# Substitutions in a minibinder against a Bradyrhizobium CENP-V/GFA domain-containing protein

The target, a CENP-V/GFA domain-containing protein from Bradyrhizobium: MKYSGRCACGAVCYTIASAPIRGFQCQCSDCQRDTGSGHSSIFVFARSAVSVTGEVREIERTADSGAIKRKGFCPSCGSPIYNKPDEKPEFIGIYVGTLDDASTFKPSVVLFCSRGYAWDHLDPEIPKLPEWHPGSR

The starting design, an 87-residue helical minibinder: NLFKERAKRFFEKVGERLGADAERLFQLFKNGEADMAFLRLFAKHSYNEVIDVLREVAKELPPEEAEAAEVFIDEAVDFHDIIEALQ

Here is the predicted structure of the unmutated complex.
């Protein structure tokens, strides 16, 4: 299956030559702030399947786990495009709101649902975890 | 799918150890919904506790059954590591 997407202004575009590996949603504070919404919605793809065109800007972020991730966004319009984990560089997370057609998105999990707001109505049939790492660190 | 049938006893032992519905976990694994199976386990137990139990149970099994169990374990670790890195 083939995907394509772009930022709001069209200056950054991408194509994806494979099916997604995984899909998830996250209600943590960072995801809320990164999207300006109640949650993020992310498809994970093999990095090698994703071709990005246009001028994307990246910023480095450190997760609570200590993992380094690079967040790509359009500097012209601000759209968040992707998240690249340094510890797993073979993968890339795509913010599904930038897909040209996101109709097939079905997340397998909602993370950090303990931080979600009541107005953020997510599919009740999707498994939800209050937190992500239950004390493993 | 005959390969995944070899994991039946693995899930029976895991369900006993972690207080989970073994038949439900097994059916999820067979149906290609492994993510949902280990999320049911993570809902009640820490990641490290779940993985330790999965590996201990797999070591108790004959090689053919352990091989199918290792597929589930590898998927669970990969799922955790991908999400940990991206969230």
């Amino acid at each position: 299956m083939k995907y394509s997407g772009r930022c709001a202004c069209g200056a950054v575009c991408y194509t994806i030559a494979s099916a997604p590996i995984r899909g998830f949603q996250c209600q943590c504070s960072d995801c809320q702030r990164d999207t300006g919404s109640g949650h993020s919605s992310i498809f994970v793809f093999a990095r090698s399947a994703v071709s990005v065109t246009g001028e994307v800007r990246e910023i480095e972020r450190t997760a609570d786990s200590g993992a380094i991730k690079r967040k790509g966004f359009c500097p012209s319009c601000g759209s968040p495009i992707y998240n690249k984990p340094d510890e797993k560089p073979e993968f890339i997370g795509i913010y599904v709101g930038t897909l040209d057609d996101a109709s097939t998105f079905k997340p397998s999990v909602v993370l950090f649902c303990s931080r979600g707001y009541a107005w953020d109505h997510l599919d009740p049939e999707i498994p939800k975890l209050p937190e992500w790492h239950p004390g493993s660190r | 799918n005959l390969f995944k049938e070899r994991a039946k006893r693995f899930f029976e032992k895991v369900g006993e150890r972690l207080g989970a519905d073994a038949e439900r976990l097994f059916q999820l694994f067979k149906n290609g919904e492994a993510d949902m199976a280990f999320l049911r386990l993570f809902a009640k137990h820490s990641y490290n506790e779940v993985i330790d139990v999965l590996r201990e149970v797999a070591k108790e099994l004959p090689p053919e059954e352990a091989e199918a169990a290792e597929v589930f374990i590898d998927e669970a670790v990969d799922f955790h590591d991908i999400i940990e890195a991206l969230q």

The site spans strands and adjoining loops of the target. Binder helix 5 lies across a largely hydrophobic strand surface that includes target F24, V44, P85, F91 and L111, and also meets target loop residue W132. Binder helix 3 rests against target V109 and P127, while binder D35 and D78 form salt bridges with target R22. All substitutions are in the binder, and target residues are identified as such.

Every structure here is predicted, and every binding outcome is computed from those structures, not measured.

## 1. F79A

F79A leaves predicted affinity about the same. In helix 5, F79 lies against target R22, V109 and W132, whereas alanine reaches only the arginine. Other contacts shift, with binder R40 gaining target E125 and P127 and binder F42 gaining target H133, which may offset the missing ring. The starting design is retained.

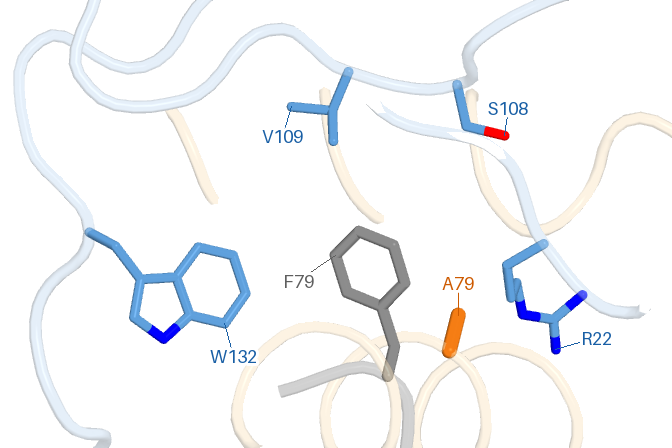
F79A beside target R22, V109 and W132, with the old side chain in gray, the new one in orange and target residues in blue. These views use one predicted model apiece and draw its polar contacts as dashes; the text counts only contacts that most of the models share.

## 2. D81P

With D81P, predicted affinity decreases. D81 in helix 5 contacts target K88, but the proline variant cannot be placed reliably on the target. Proline lacks the amide hydrogen used in helical hydrogen bonds, so a disturbed helix is a plausible cause.

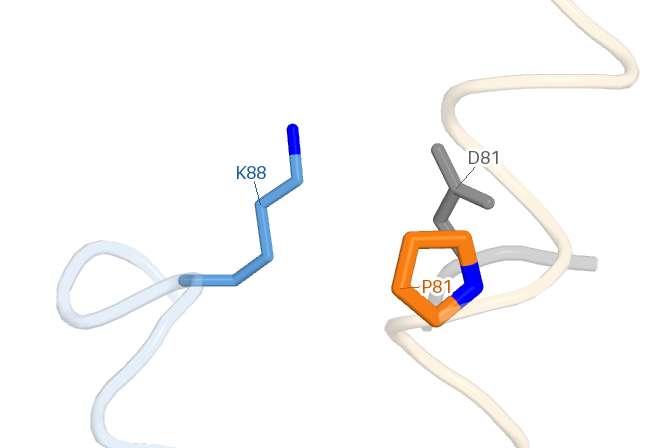
D81P next to target K88.

## 3. N48Q and I83F

N48Q with I83F is predicted to bind about as well as the starting design, and neither is kept. In helix 4, glutamine loses the contact that N48 makes with target S136. In helix 5, phenylalanine keeps target F24 and W132 but exchanges target L111 for R22 and V109. Binder D81 also gains a salt bridge to target K88. These gains and losses may cancel.

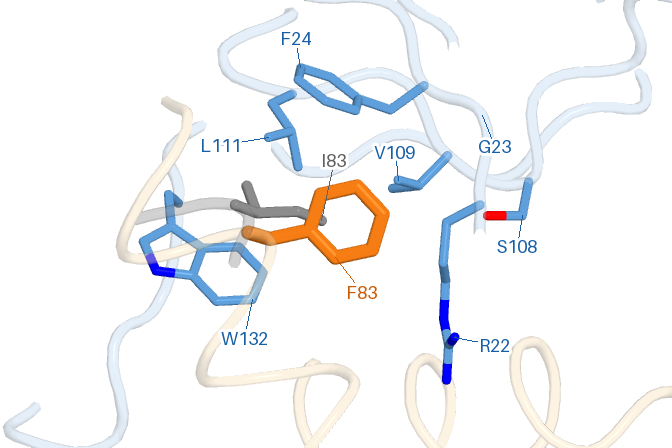
I83F among target R22, F24, V109, L111 and W132.

## 4. E84G

Predicted affinity is essentially unchanged by E84G. The helix 5 glutamate hydrogen-bonds to target W132, which glycine only grazes, so that bond appears to contribute little on balance. The starting design remains the best design so far.

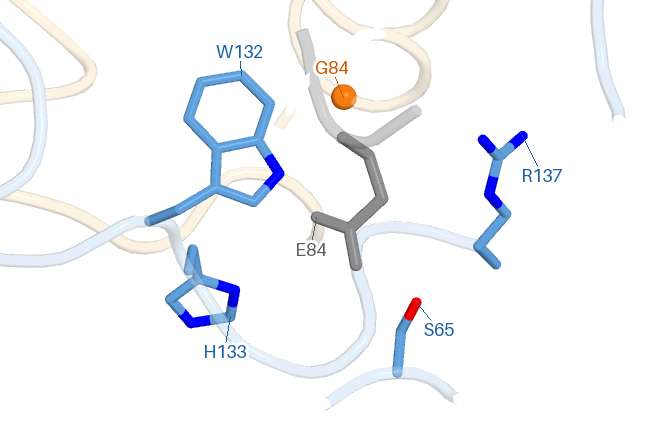
E84G with target S65, W132, H133 and R137.

## 5. A85K

A85K is predicted to impair binding. The alanine methyl group, near the end of helix 5, sits against target P85, and the lysine variant yields no dependable binding arrangement. A long side chain may fit poorly here, and a positive charge near target K88 could add to the cost.

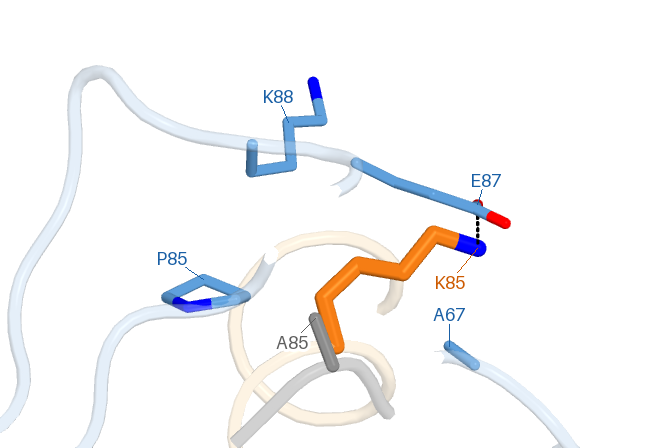
A85K near target P85, E87 and K88.

## 6. L86F

With L86F, predicted affinity increases greatly. Leucine at the end of helix 5 already contacts target F24, V44, N83, P85 and G93. Phenylalanine keeps all of these and adds target F91 and I92, while its backbone hydrogen bond moves from target N83 to K69. Binder F42 also picks up target H133, and binder I82 reaches target R22.

The larger, flat ring probably fills this hydrophobic patch more completely, burying more surface among the target's own aromatic rings. This variant becomes the best design so far.

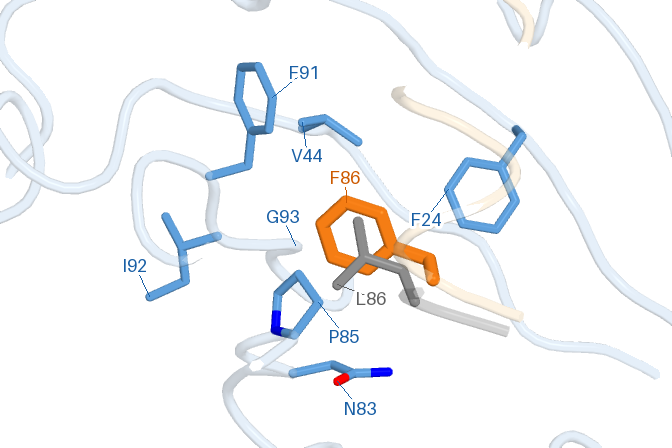
L86F among target F24, V44, N83, P85, F91, I92 and G93.

## 7. I83V and E84W

Combining I83V with E84W gives much lower predicted affinity than the L86F design. The shorter valine retains target F24 and L111 but no longer reaches target W132. Tryptophan lies against target F112 and W132, without the glutamate's hydrogen bonds to target W132 and H133. Binder F42 also loses target L129 and H133. Disrupted packing along this target loop may be responsible, although the variant does not separate the two substitutions.

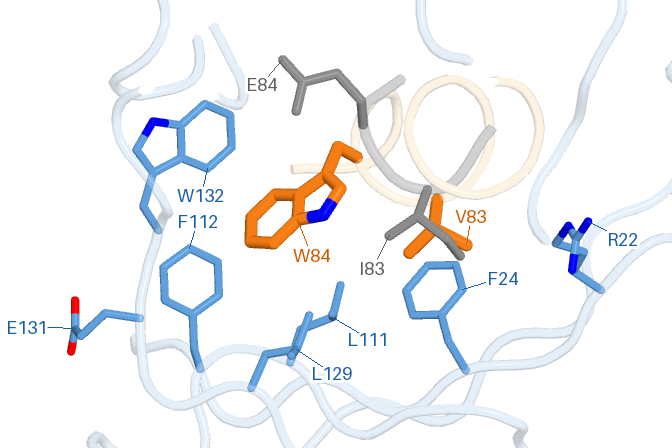
I83V and E84W with target F24, L111, F112 and W132.

## 8. D81N and Q87R

The variant carrying D81N and Q87R is predicted to bind worse. Binder position 81 only brushes target K88 with either side chain. At the binder's C-terminus, arginine preserves the backbone hydrogen bond to target K69 and the contact with target W132, but loses target L111. Either that lost packing or the more positive charge near the target lysines could account for the decline.

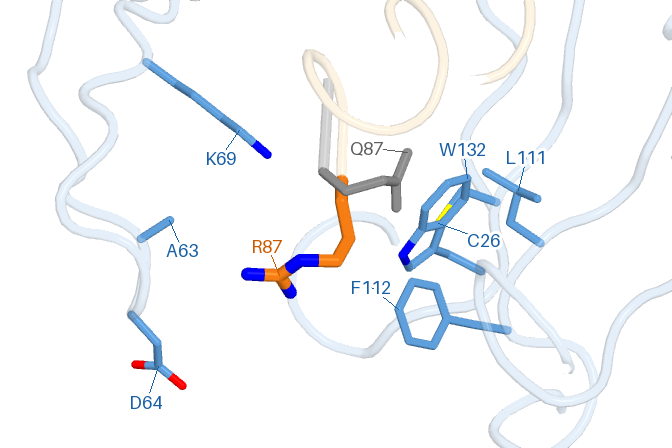
Q87R beside target K69, L111, F112 and W132.

## 9. F79N and Q87W

With F79N and Q87W, the modelled interface deteriorates sharply. In the best design so far, F79 contacts target R22 and V109, and Q87 engages target K69, L111 and W132. The variant's placement is too uncertain for new contacts to explain the result. Asparagine is a poor helix former and tryptophan may crowd the terminus, so either could contribute.

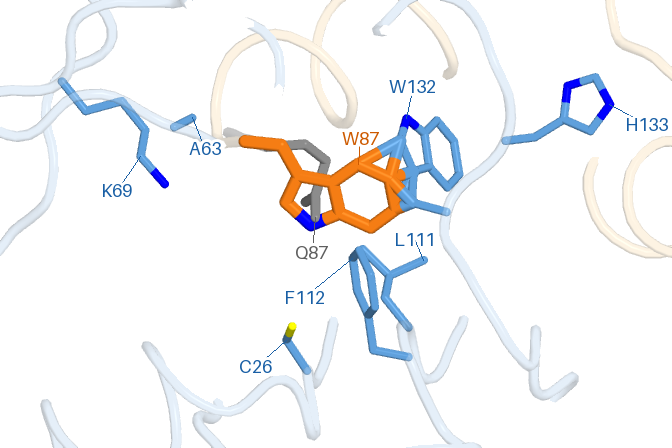
Q87W with target K69, L111, W132 and H133.

## 10. F42Y and A85F

F42Y together with A85F is predicted to bind far worse. In helix 3, F42 contacts target L129, W132, H133 and P134, of which tyrosine keeps only the proline. Phenylalanine at binder position 85 leaves target P85 and lies against the charged target residues E87 and K88. The salt bridge from binder D78 to target R22 also disappears. Poor accommodation of bulk at position 85 would agree with A85K, but F42Y may share the cost.

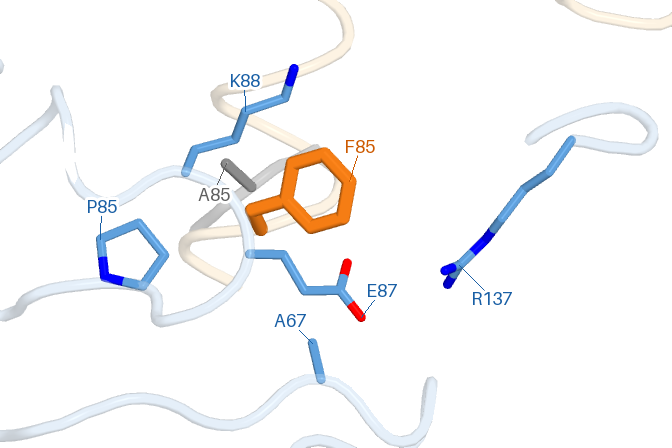
A85F near target P85, E87 and K88.

## 11. E84Y

E84Y alone is predicted to impair binding severely. Tyrosine gives up the glutamate's hydrogen bonds to target W132 and H133 and scarcely meets the tryptophan, while binder F42 loses target L129. Because glycine is tolerated here in the starting design, lost hydrogen bonds are probably not the whole explanation. A bulky ring may suit this position poorly, as the E84W variant also suggests.

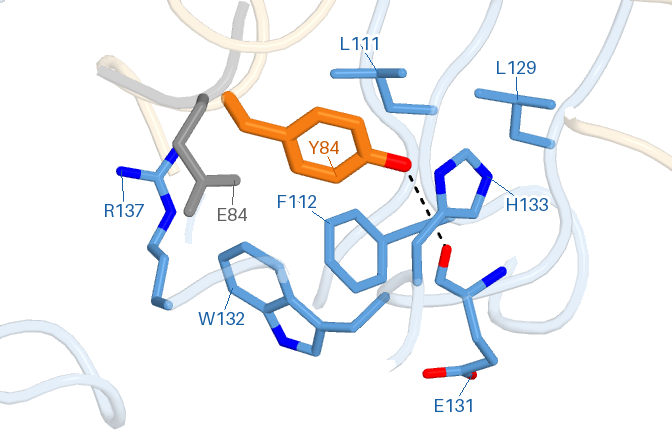
E84Y with target F112, L129, W132 and H133.

## 12. D35G and F79V

When D35G accompanies F79V, predicted affinity is lower. Glycine removes the salt bridge from helix 3 to target R22, and valine keeps that arginine but loses target V109. Binder D78 and I82 lose their hold on target R22 as well. Leaving the arginine without either acidic partner is a plausible cause, and glycine may also loosen the helix.

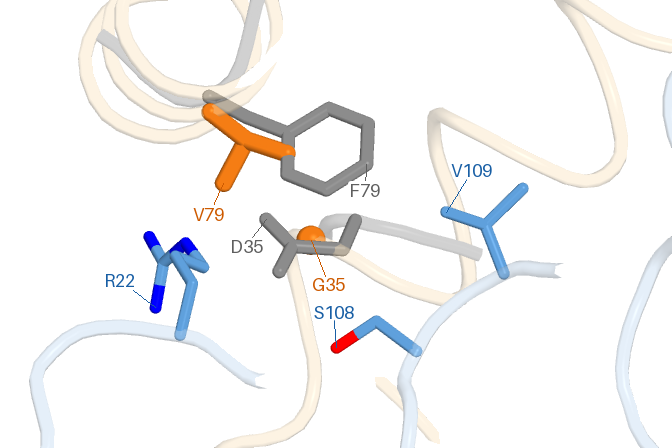
D35G and F79V beside target R22, S108 and V109.

## 13. M36W and F42M

M36W with F42M makes little difference to predicted affinity. M36 contacts only target P127, whereas tryptophan also covers target S108, E125 and I126 and hydrogen-bonds to the serine's backbone. Methionine at binder position 42 keeps target P134 but loses target L129, W132 and H133. One part of helix 3 may gain what another gives up, and the L86F design stays in place.

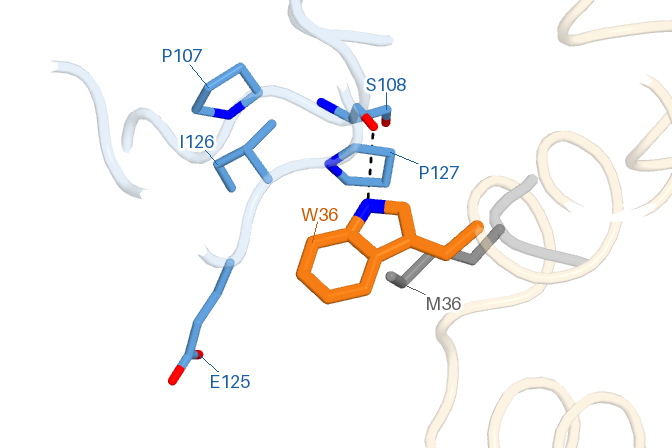
M36W among target S108, E125, I126 and P127.

## 14. R40S and F79A

With R40S and F79A, predicted affinity is higher. R40 in helix 3 has no consistent target partner, while the small serine sits against target P127. Alanine keeps target R22 and releases target V109. Binder D35 trades its salt bridge with target R22 for a hydrogen bond to target S108, and binder E33 gains a salt bridge to target K106.

Smaller side chains may let the binder settle against these target loops. F79A alone is neutral in the starting design, but the background differs here, so the gain cannot be assigned to R40S alone. Both substitutions join L86F in the best design so far.

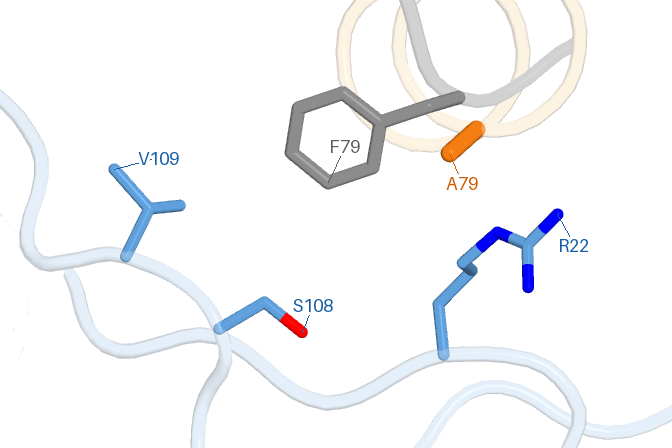
F79A next to target R22, S108 and V109.

## 15. A85M

A85M is predicted to bind worse than the best design so far. Methionine retains alanine's contacts with target P85 and K88 and its backbone hydrogen bond to target K69, and adds target F91. The contacts do not explain the loss, although the lysine and phenylalanine variants likewise suggest a preference for a small residue here.

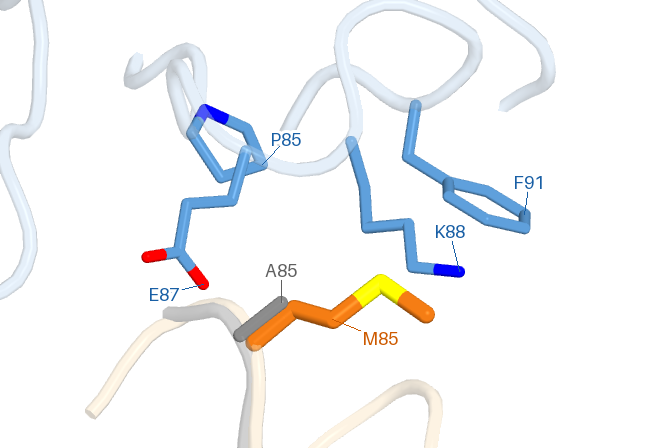
A85M with target P85, K88 and F91.

## 16. L39F and E84G

With L39F and E84G, the modelled interface improves. In helix 3, phenylalanine keeps leucine's contacts with target V109 and W132 and extends to target S108 and P127. Glycine largely gives up the glutamate's contact with target W132. Elsewhere, binder D35 regains its salt bridge to target R22, binder Y47 meets target G135, and binder H80 hydrogen-bonds to the backbone of target H133.

The ring may fill space between the target's strand and loops. E84G is neutral in the starting design, which points toward L39F, but that substitution is never tested alone. Both are carried forward.

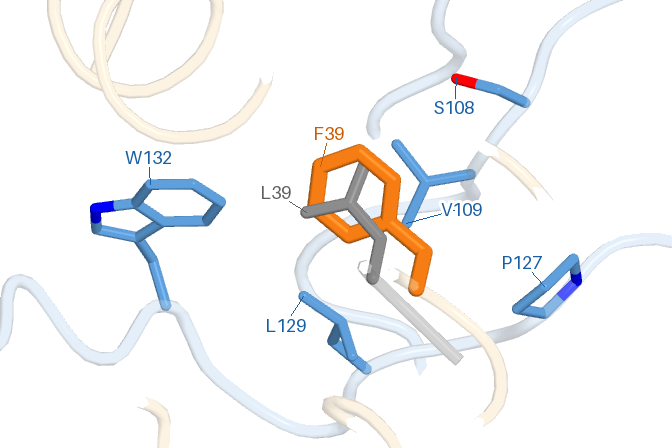
L39F among target S108, V109, P127 and W132.

## The best design and what the target favors

Variant 16 is the best overall, combining L39F, R40S, F79A, E84G and L86F. Its predicted affinity is far higher than that of the starting design, and its interface is modelled with confidence.

Final sequence: NLFKERAKRFFEKVGERLGADAERLFQLFKNGEADMAFFSLFAKHSYNEVIDVLREVAKELPPEEAEAAEVFIDEAVDAHDIIGAFQ

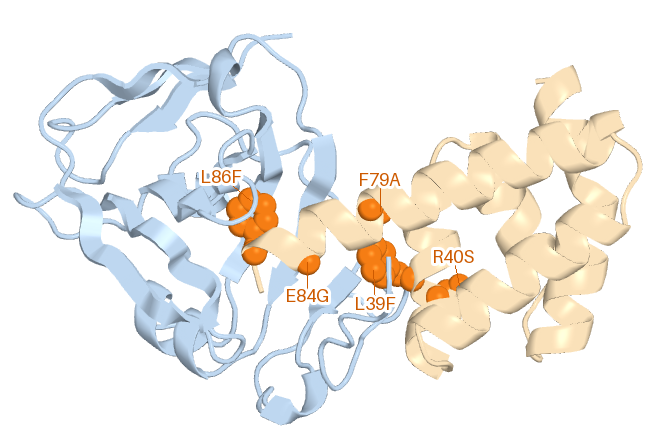
The whole final complex, with the target in pale blue, the binder in pale orange and side chains that differ from the start as orange spheres.

The predictions most clearly favor phenylalanine at binder position 86, on the hydrophobic patch around target F24, V44 and F91, with binder I82 and I83 supplying nonpolar packing alongside. They also support phenylalanine at position 39 against target V109, P127 and W132, and small residues at 40 and 79, although those gains come from paired substitutions. Acidic residues at binder positions 35 and 78 complement target R22, and glutamine at 87 maintains contact with target L111 and W132.

Added bulk is not favored everywhere. The models prefer alanine at binder position 85 and accept glutamate or glycine at 84. They disfavor larger residues at 85, aromatic rings at 84 and proline at 81 within helix 5. More tentatively, they argue against arginine or tryptophan at 87 and against changes that leave target R22 without an acidic partner.